# Side-chain substitutions in a minibinder for a YolD-like family protein

The target, a YolD-like family protein: MPQQYVDIKRQIETQDYFYMPALSDEQIIEINVKLHHYSCMPSSCTIIYHNDHQLHEIDCVIEKIDEFNQEVQVRTCYNHEKLLLNFKFIVEIL

The starting minibinder, 74 residues long: QNPPKLPPGEIGIPIFKDGERVFDLTDYGVPVFAEDVSEAEREEFRKFFRNERSRRRLQRLFRELIAPIRAKLQ

Folding the sequences together gives this model.
């Protein structure tokens, strides 16, 4: 079994007890650039979001960015639910 | 929080870290820091911008994601 396959499997096994990762400066800049892009040119994206010791994948369209409250208003693709996501818990935007 | 003071006519992309606006990224890829950002944190980001590989990646992201928005105004 390739070492990288074992590393991926180990990572999956710890998923239910996940702390918010410390993001690199590169990751932070990429998230903010993507937030700007998708707020200006709306299309579906996937947000990886940390909540209550879990990572969630949210397929959504960004509707509004609230810089004052540091929140992103999104509408989910599956059931069109409105969610408010805090900037500091966004791990990645795909 | 005091937002970065951009030169006249420049439009920036706000960059947030840990719920704080740390700098605006200008069209030329230059960070303009908010006044309350510590010198230690400024130096951390300056190391990122001094790295050629990181700058190239940022330039690619800007070309793919931001430049099309600005081109629509023409």
């Amino acid at each position: 079994m390739p070492q990288q396959y074992v590393d991926i499997k180990r990572q999956i096994e710890t998923q239910d007890y996940f702390y918010m990762p410390a993001l690199s400066d590169e990751q932070i800049i990429e998230i903010n650039v993507k937030l700007h892009h998708y707020s200006c040119m709306p299309s579906s994206c996937t947000i990886i979001y940390h909540n209550d010791h879990q990572l969630h994948e949210i397929d959504c369209v960004i509707e509004k960015i609230d810089e004052f409250n540091q929140e992103v208003q999104v509408r989910t693709c599956y059931n069109h639910e409105k969610l408010l996501l805090n900037f500091k818990f966004i791990v990645e935007i795909l | 929080q005091n937002p970065p003071k951009l030169p006249p006519g420049e439009i920036g992309i706000p960059i947030f870290k840990d719920g704080e606006r740390v700098f605006d990224l200008t069209d030329y890829g230059v960070p303009v820091f908010a006044e309350d950002v510590s010198e230690a944190e400024r130096e951390e980001f300056r190391k990122f911008f001094r790295n050629e590989r990181s700058r190239r990646r940022l330039q690619r992201l800007f070309r793919e994601l931001i430049a099309p928005i600005r081109a629509k105004l023409q």

The site centres on a helical stretch of the target, where acidic Asp25, Glu26 and Glu30 lie among hydrophobic Ile28, Ile29 and Val33. Target Asn32, Lys34, His36, His37 and Cys40 continue this surface, joined by Glu67 in a loop and Gln70 in a strand. The binder faces it with two strands and two helices.

All structures and binding effects here are computed predictions, not experimental measurements. Each trial alters the reference, meaning the best design so far, and every substitution is in the binder.

## Trial 1: Arg57→Lys

Q: What happens when lysine replaces arginine in helix 2?

A: Predicted binding is about the same, so Arg57 stays. Both residues lie against target Glu26 and form salt bridges with Glu26 and Glu30, suggesting that either positive group serves.

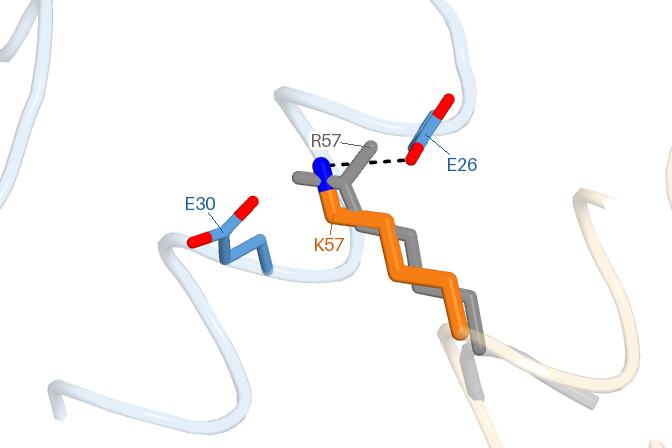
Arg57→Lys, with the old side chain gray, the new one orange, and target Glu26 and Glu30 blue. These views use one predicted model apiece and draw its polar contacts as dashes; a bond that most other predictions lack is treated as absent in the text.

## Trial 2: Phe16→Met

Q: How does flexible methionine compare with a ring in strand 1?

A: It is predicted to destabilize the complex. Phe16 rests against target Glu67, Gln70 and Phe87, and its backbone hydrogen-bonds to Asn32. The variant cannot be placed reliably, so a steadying role for the ring is only an inference.

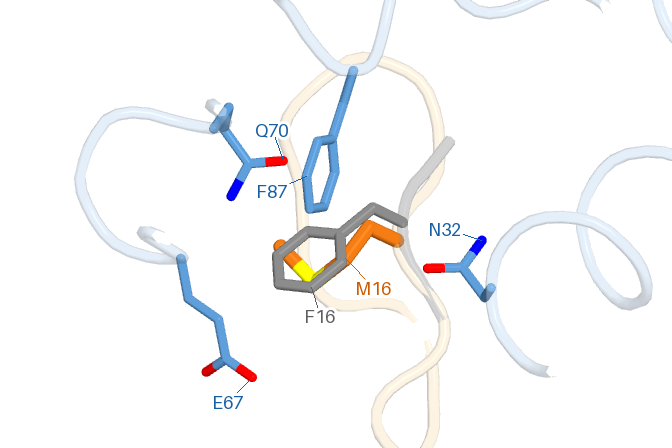
Phe16→Met beside target Asn32, Glu67, Gln70 and Phe87.

## Trial 3: Phe48→Ile

Q: What does a smaller, branched side chain do here in helix 1?

A: The variant is predicted to bind more tightly and becomes the reference. Phe48 touches target Glu26 and Ile29, whereas Ile48 touches Asp25 and Glu26. Binder Phe45 and Leu58 now reach target Ile29, and binder Ser54 hydrogen-bonds to Glu26, although binder Arg21 loses its salt bridge to target Glu67. Removing the ring may let its neighbours settle closer.

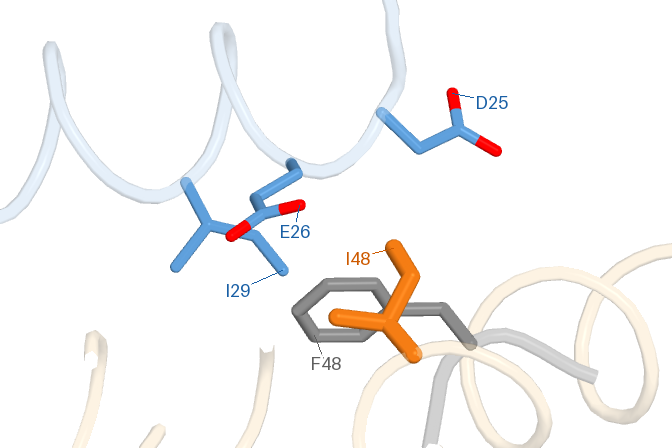
Phe48→Ile beside target Asp25, Glu26 and Ile29.

## Trial 4: Phe49→Ile

Q: And the same substitution one residue along?

A: This is predicted to destabilize the complex greatly. In the reference, Phe49 contacts target Ile29, which a shorter side chain may not reach. The variant's own placement is uncertain.

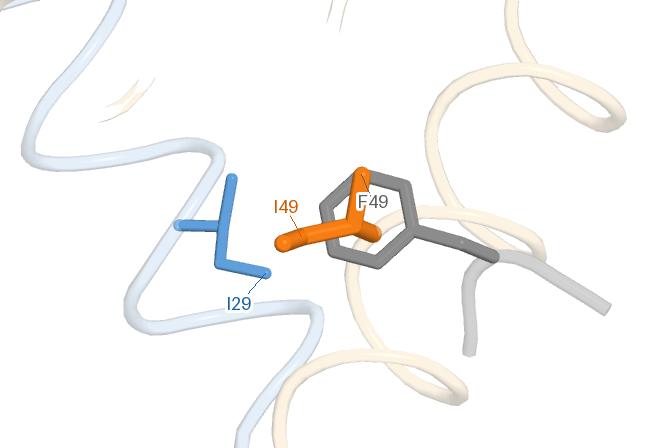
Phe49→Ile near target Ile29, with the variant laid onto the reference's pose.

## Trial 5: Ser54→His

Q: How does histidine fare in place of this helix 2 serine?

A: The design is predicted to bind more weakly. His54 keeps serine's hydrogen bond to target Glu26 and adds packing against it, so the contacts do not explain the loss.

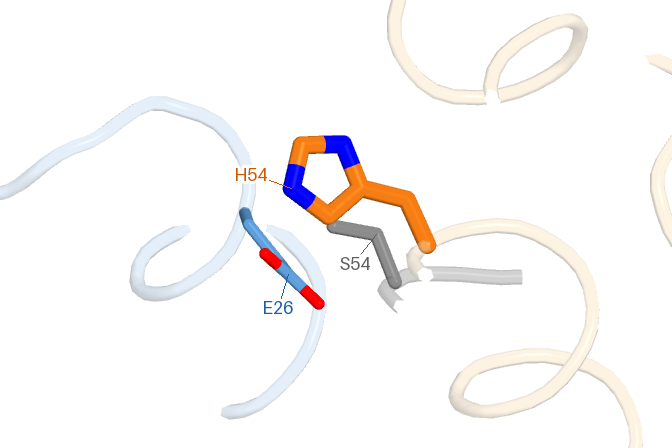
Ser54→His beside target Glu26.

## Trial 6: Ser54→Gln

Q: What about glutamine at that position?

A: Predicted stability is essentially unchanged, and Ser54 stays. Like histidine, glutamine hydrogen-bonds to target Glu26 and leans on it. Extra bulk apparently earns nothing, though a flexible chain may fit more easily than a ring.

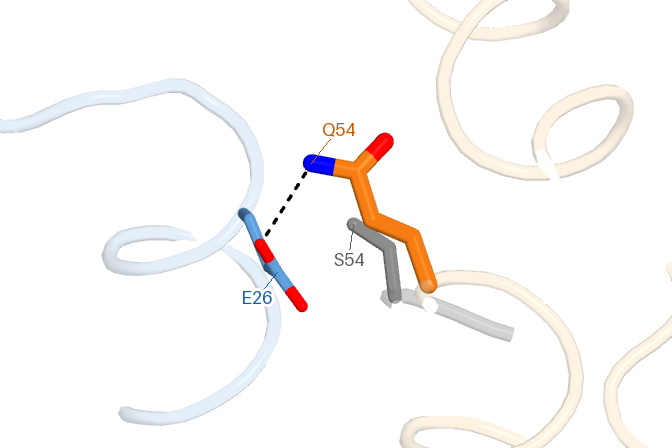
Ser54→Gln beside target Glu26.

## Trial 7: Ile15→Leu

Q: What follows from moving a side-chain branch in strand 1?

A: The variant is predicted to bind far more weakly. Ile15 nestles against target Ile29 and Asn32, while leucine yields no dependable bound arrangement. The two are similarly hydrophobic, so shape, or isoleucine's preference for strands, probably matters.

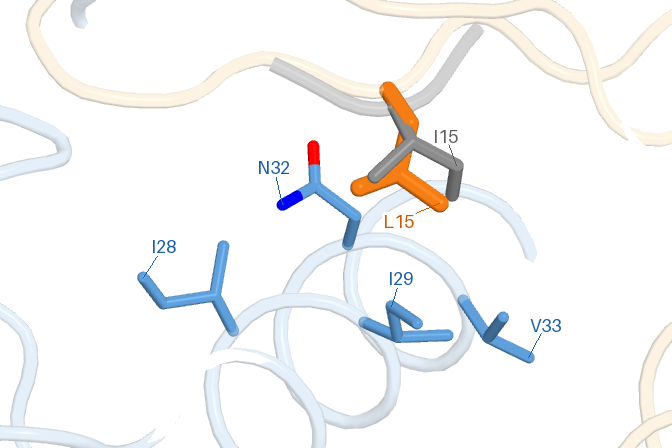
Ile15→Leu among target Ile28, Ile29, Asn32 and Val33.

## Trial 8: Leu61→Lys

Q: What does a positive charge do at this helix 2 position?

A: It is predicted to destabilize the complex severely. Lysine retains leucine's packing on target Glu30 and adds a salt bridge, but sits near positive target Lys34. Binder Ile66 and Ile69 also lose contacts. Repulsion and disturbed packing may outweigh the new bridge.

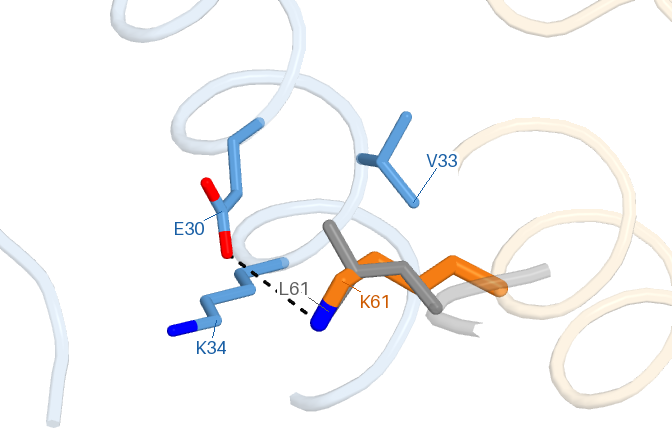
Leu61→Lys beside target Glu30, Val33 and Lys34.

## Trial 9: Lys17→Leu

Q: What if this strand 1 lysine becomes hydrophobic leucine?

A: Much weaker binding is predicted. Lys17 pairs its charged tip with target Asp25 and lies against Ile28. Leucine cannot form that salt bridge, and the model finds no trustworthy placement for the variant.

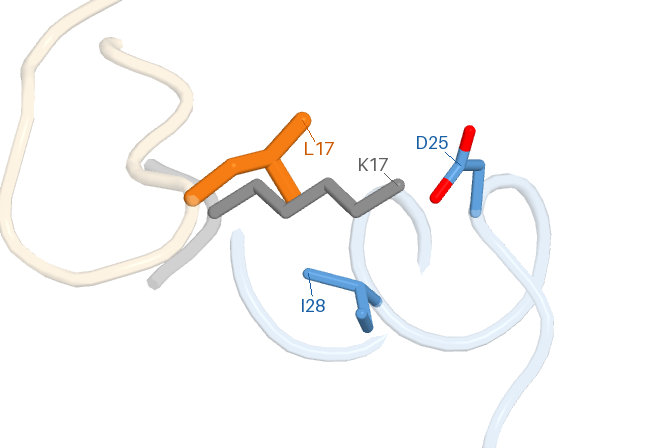
Lys17→Leu beside target Asp25 and Ile28.

## Trial 10: Lys17→Trp

Q: How does a large aromatic residue do there?

A: It too is predicted to bind far more weakly, again without a reliable bound structure. Both replacements offer hydrophobic surface but no charge, which suggests that the salt bridge to target Asp25 matters.

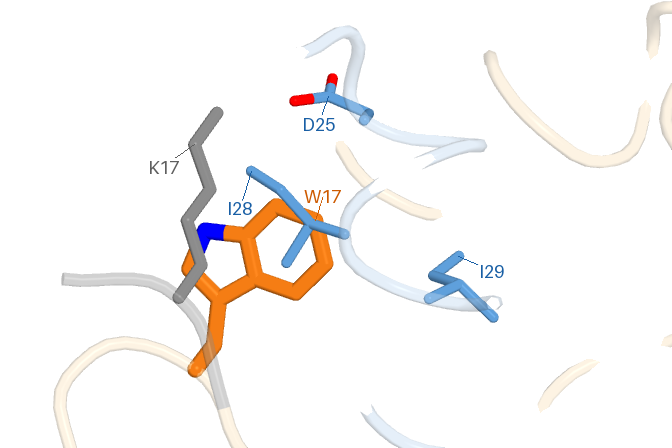
Lys17→Trp beside target Asp25, Ile28 and Ile29.

## Trial 11: Phe45→Val

Q: What comes of shrinking this helix 1 residue to valine?

A: The substitution is predicted to destabilize the complex sharply. Phe45 covers target Asp25 and Ile29, whereas valine only grazes Asp25. It seems too short to span the gap.

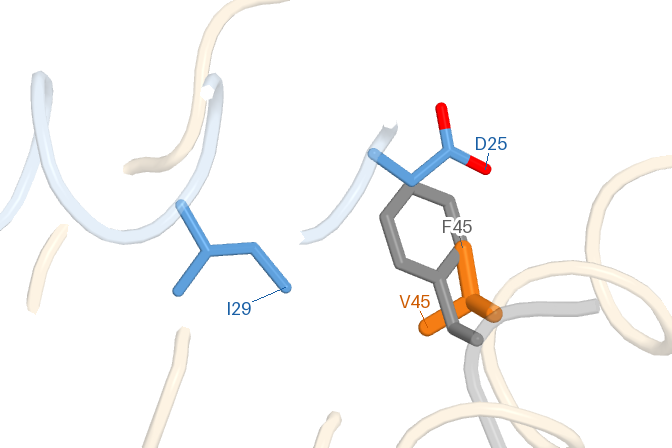
Phe45→Val near target Asp25 and Ile29.

## Trial 12: Pro14→Arg

Q: How does arginine compare with proline in strand 1?

A: The variant is predicted to bind more weakly. Pro14 only brushes target Asn32 and Glu67, while arginine forms a salt bridge with Glu67 and binder Ile13 gains contact with target Val33. These gains leave the result unexplained, though proline's rigidity may be useful.

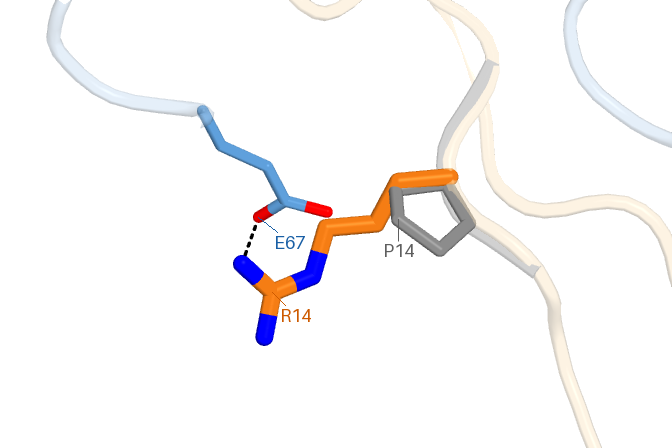
Pro14→Arg beside target Glu67.

## Trial 13: Leu65→Ala

Q: What comes of trimming this helix 2 leucine to alanine?

A: It is predicted to stabilize the complex greatly, and Ala65 joins Ile48 in the reference. Leu65 contacts target Val33, Lys34 and His37, while alanine meets only His37. Binder Ile13 and Pro14 gain packing on target Val33 and His36 respectively, as binder Ile66 and Ile69 lose some of theirs. Less bulk may allow strand 1 to seat better.

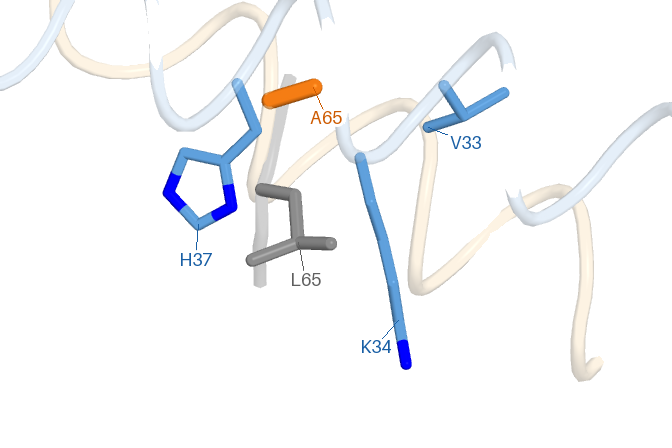
Leu65→Ala beside target Val33, Lys34 and His37.

## Trial 14: Ile15→His

Q: What does a polar ring do at position 15?

A: Weaker binding is predicted. His15 touches target Ile28 and Ile29 instead of Ile29 and Asn32, and the backbone hydrogen bond to Asn32 passes from binder Phe16 to Pro14. Together with the leucine result, this suggests that isoleucine's shape keeps the strand aligned.

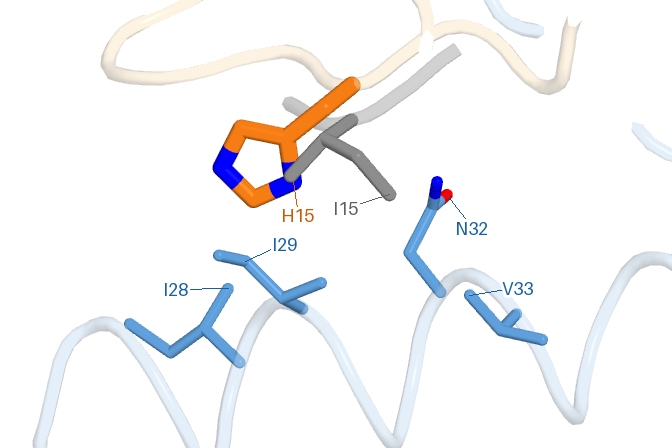
Ile15→His among target Ile28, Ile29, Asn32 and Val33.

## Trial 15: Leu58→Phe

Q: What if this helix 2 leucine grows into phenylalanine?

A: Predicted binding hardly moves, so Leu58 stays. The ring keeps leucine's contact with target Ile29 and extends to Glu26 and Glu30, acidic residues that probably offer little hydrophobic reward.

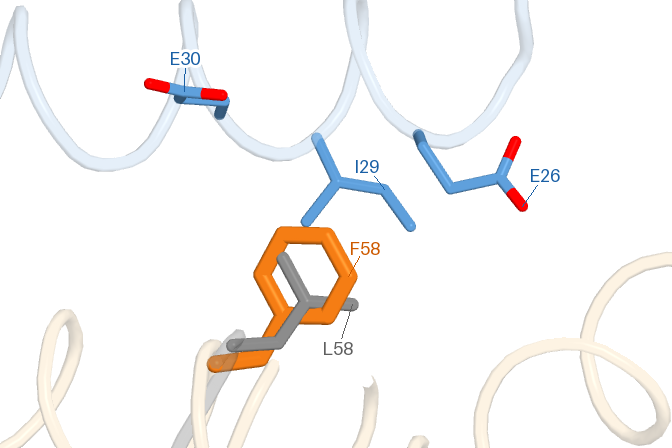
Leu58→Phe beside target Glu26, Ile29 and Glu30.

## Trial 16: Phe16→Thr

Q: How does small, strand-favouring threonine fare at position 16?

A: It is predicted to destabilize the complex. Threonine preserves the backbone hydrogen bond to target Asn32 and the contact with Gln70, but not that with Glu67. As with methionine, the ring's broad face may be what is missing.

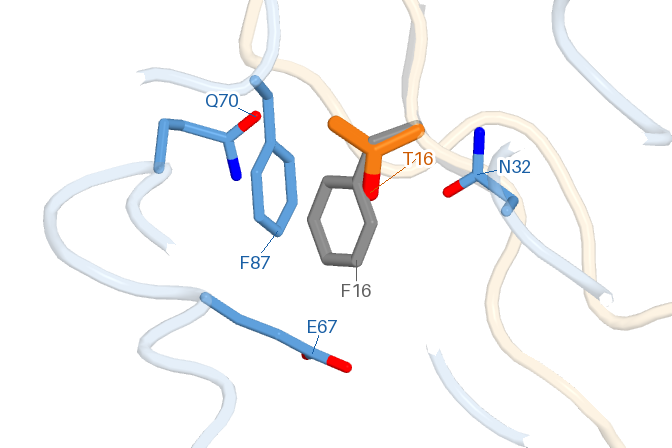
Phe16→Thr beside target Asn32, Glu67, Gln70 and Phe87.

## Trial 17: Ala71→Lys

Q: What does lysine do near the end of helix 2?

A: The complex is predicted to be about as stable, and Ala71 stays. Neither residue makes lasting contact with the target, which probably explains the indifference.

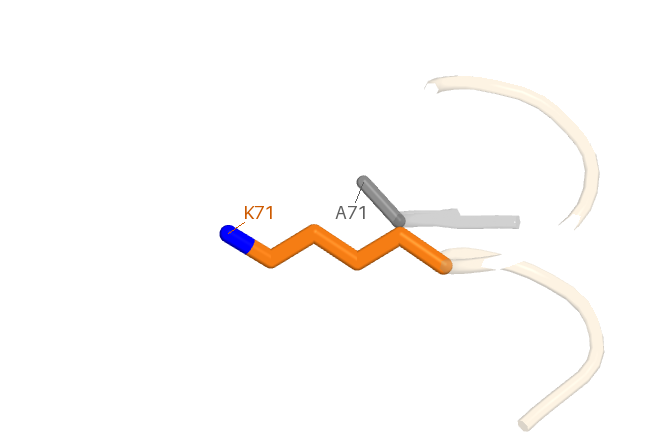
Ala71→Lys, with no target residue close enough to draw.

## Trial 18: Phe45→His

Q: What happens with a smaller, polar ring at position 45?

A: The design is predicted to bind far more weakly. Histidine gives up the contacts with target Asp25 and Ile29, and binder Phe49 also leaves Ile29. Taken with valine, this points to a need for both size and hydrophobicity.

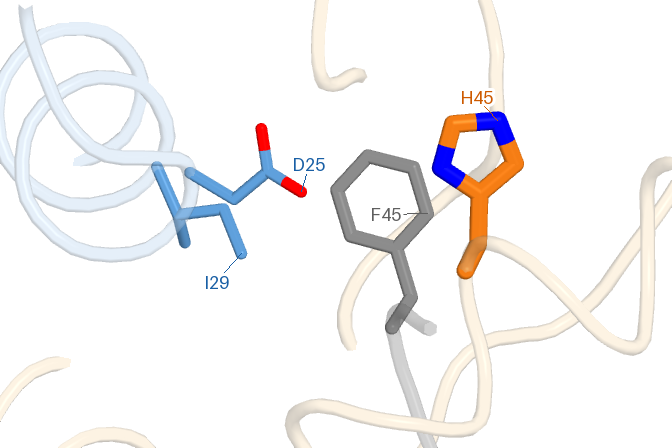
Phe45→His near target Asp25 and Ile29.

## Trial 19: Phe62→Ala

Q: What follows from removing this ring from helix 2?

A: The substitution is predicted to stabilize the complex and enters the reference. Both residues merely skim target Val33, so the contacts do not account for the gain.

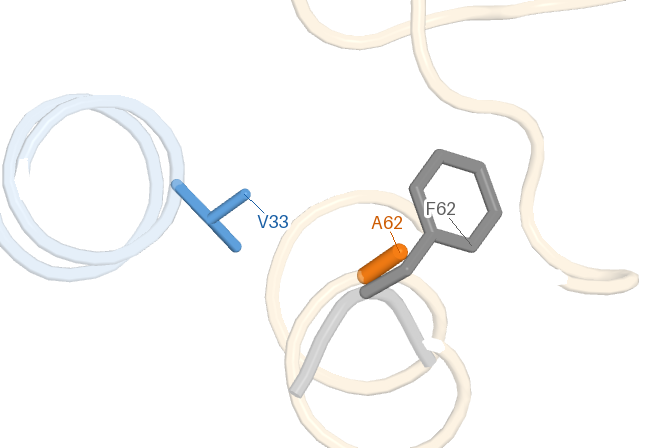
Phe62→Ala near target Val33.

## Phe48→Ile + Leu65→Ala + Phe62→Ala

The best design overall combines these substitutions. It is predicted to bind far more tightly than the start, with a confidently modelled interface.

Its sequence: QNPPKLPPGEIGIPIFKDGERVFDLTDYGVPVFAEDVSEAEREEFRKIFRNERSRRRLQRLAREAIAPIRAKLQ

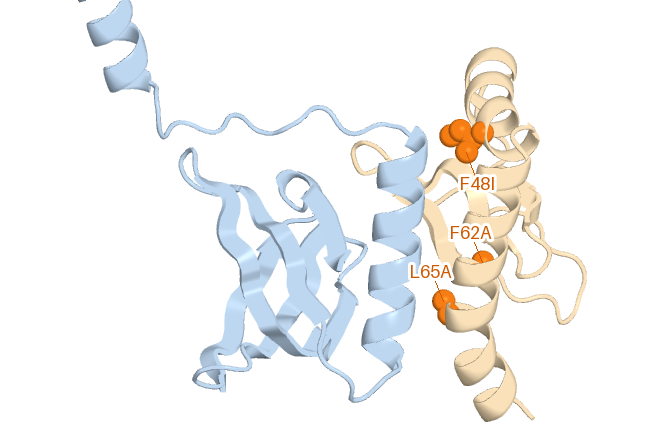
The whole complex, target pale blue and binder pale orange, with binder Ile48, Ala62 and Ala65 as orange spheres.

## What this target wants from a binder

The predictions favor a hydrophobic cluster around target Ile29, with branched Ile15 and aromatic Phe45 and Phe49 from the binder, accompanied by Phe23 and Leu58. They also favor binder Phe16, its ring against target Glu67 and Gln70 and its backbone bonded to Asn32.

For the target's acidic residues, they favor lysine at binder position 17 facing Asp25, serine or glutamine at 54 facing Glu26, and arginine or lysine at 57 facing Glu30. Elsewhere in the binder, less bulk is preferred: isoleucine at 48 and alanine at 62 and 65.

The predictions argue against reshaping binder Ile15, replacing the phenylalanines at 16, 45 or 49, making 17 hydrophobic, or putting histidine at 54. They also disfavor arginine at 14 and lysine at 61, where a new salt bridge comes with weaker predicted binding.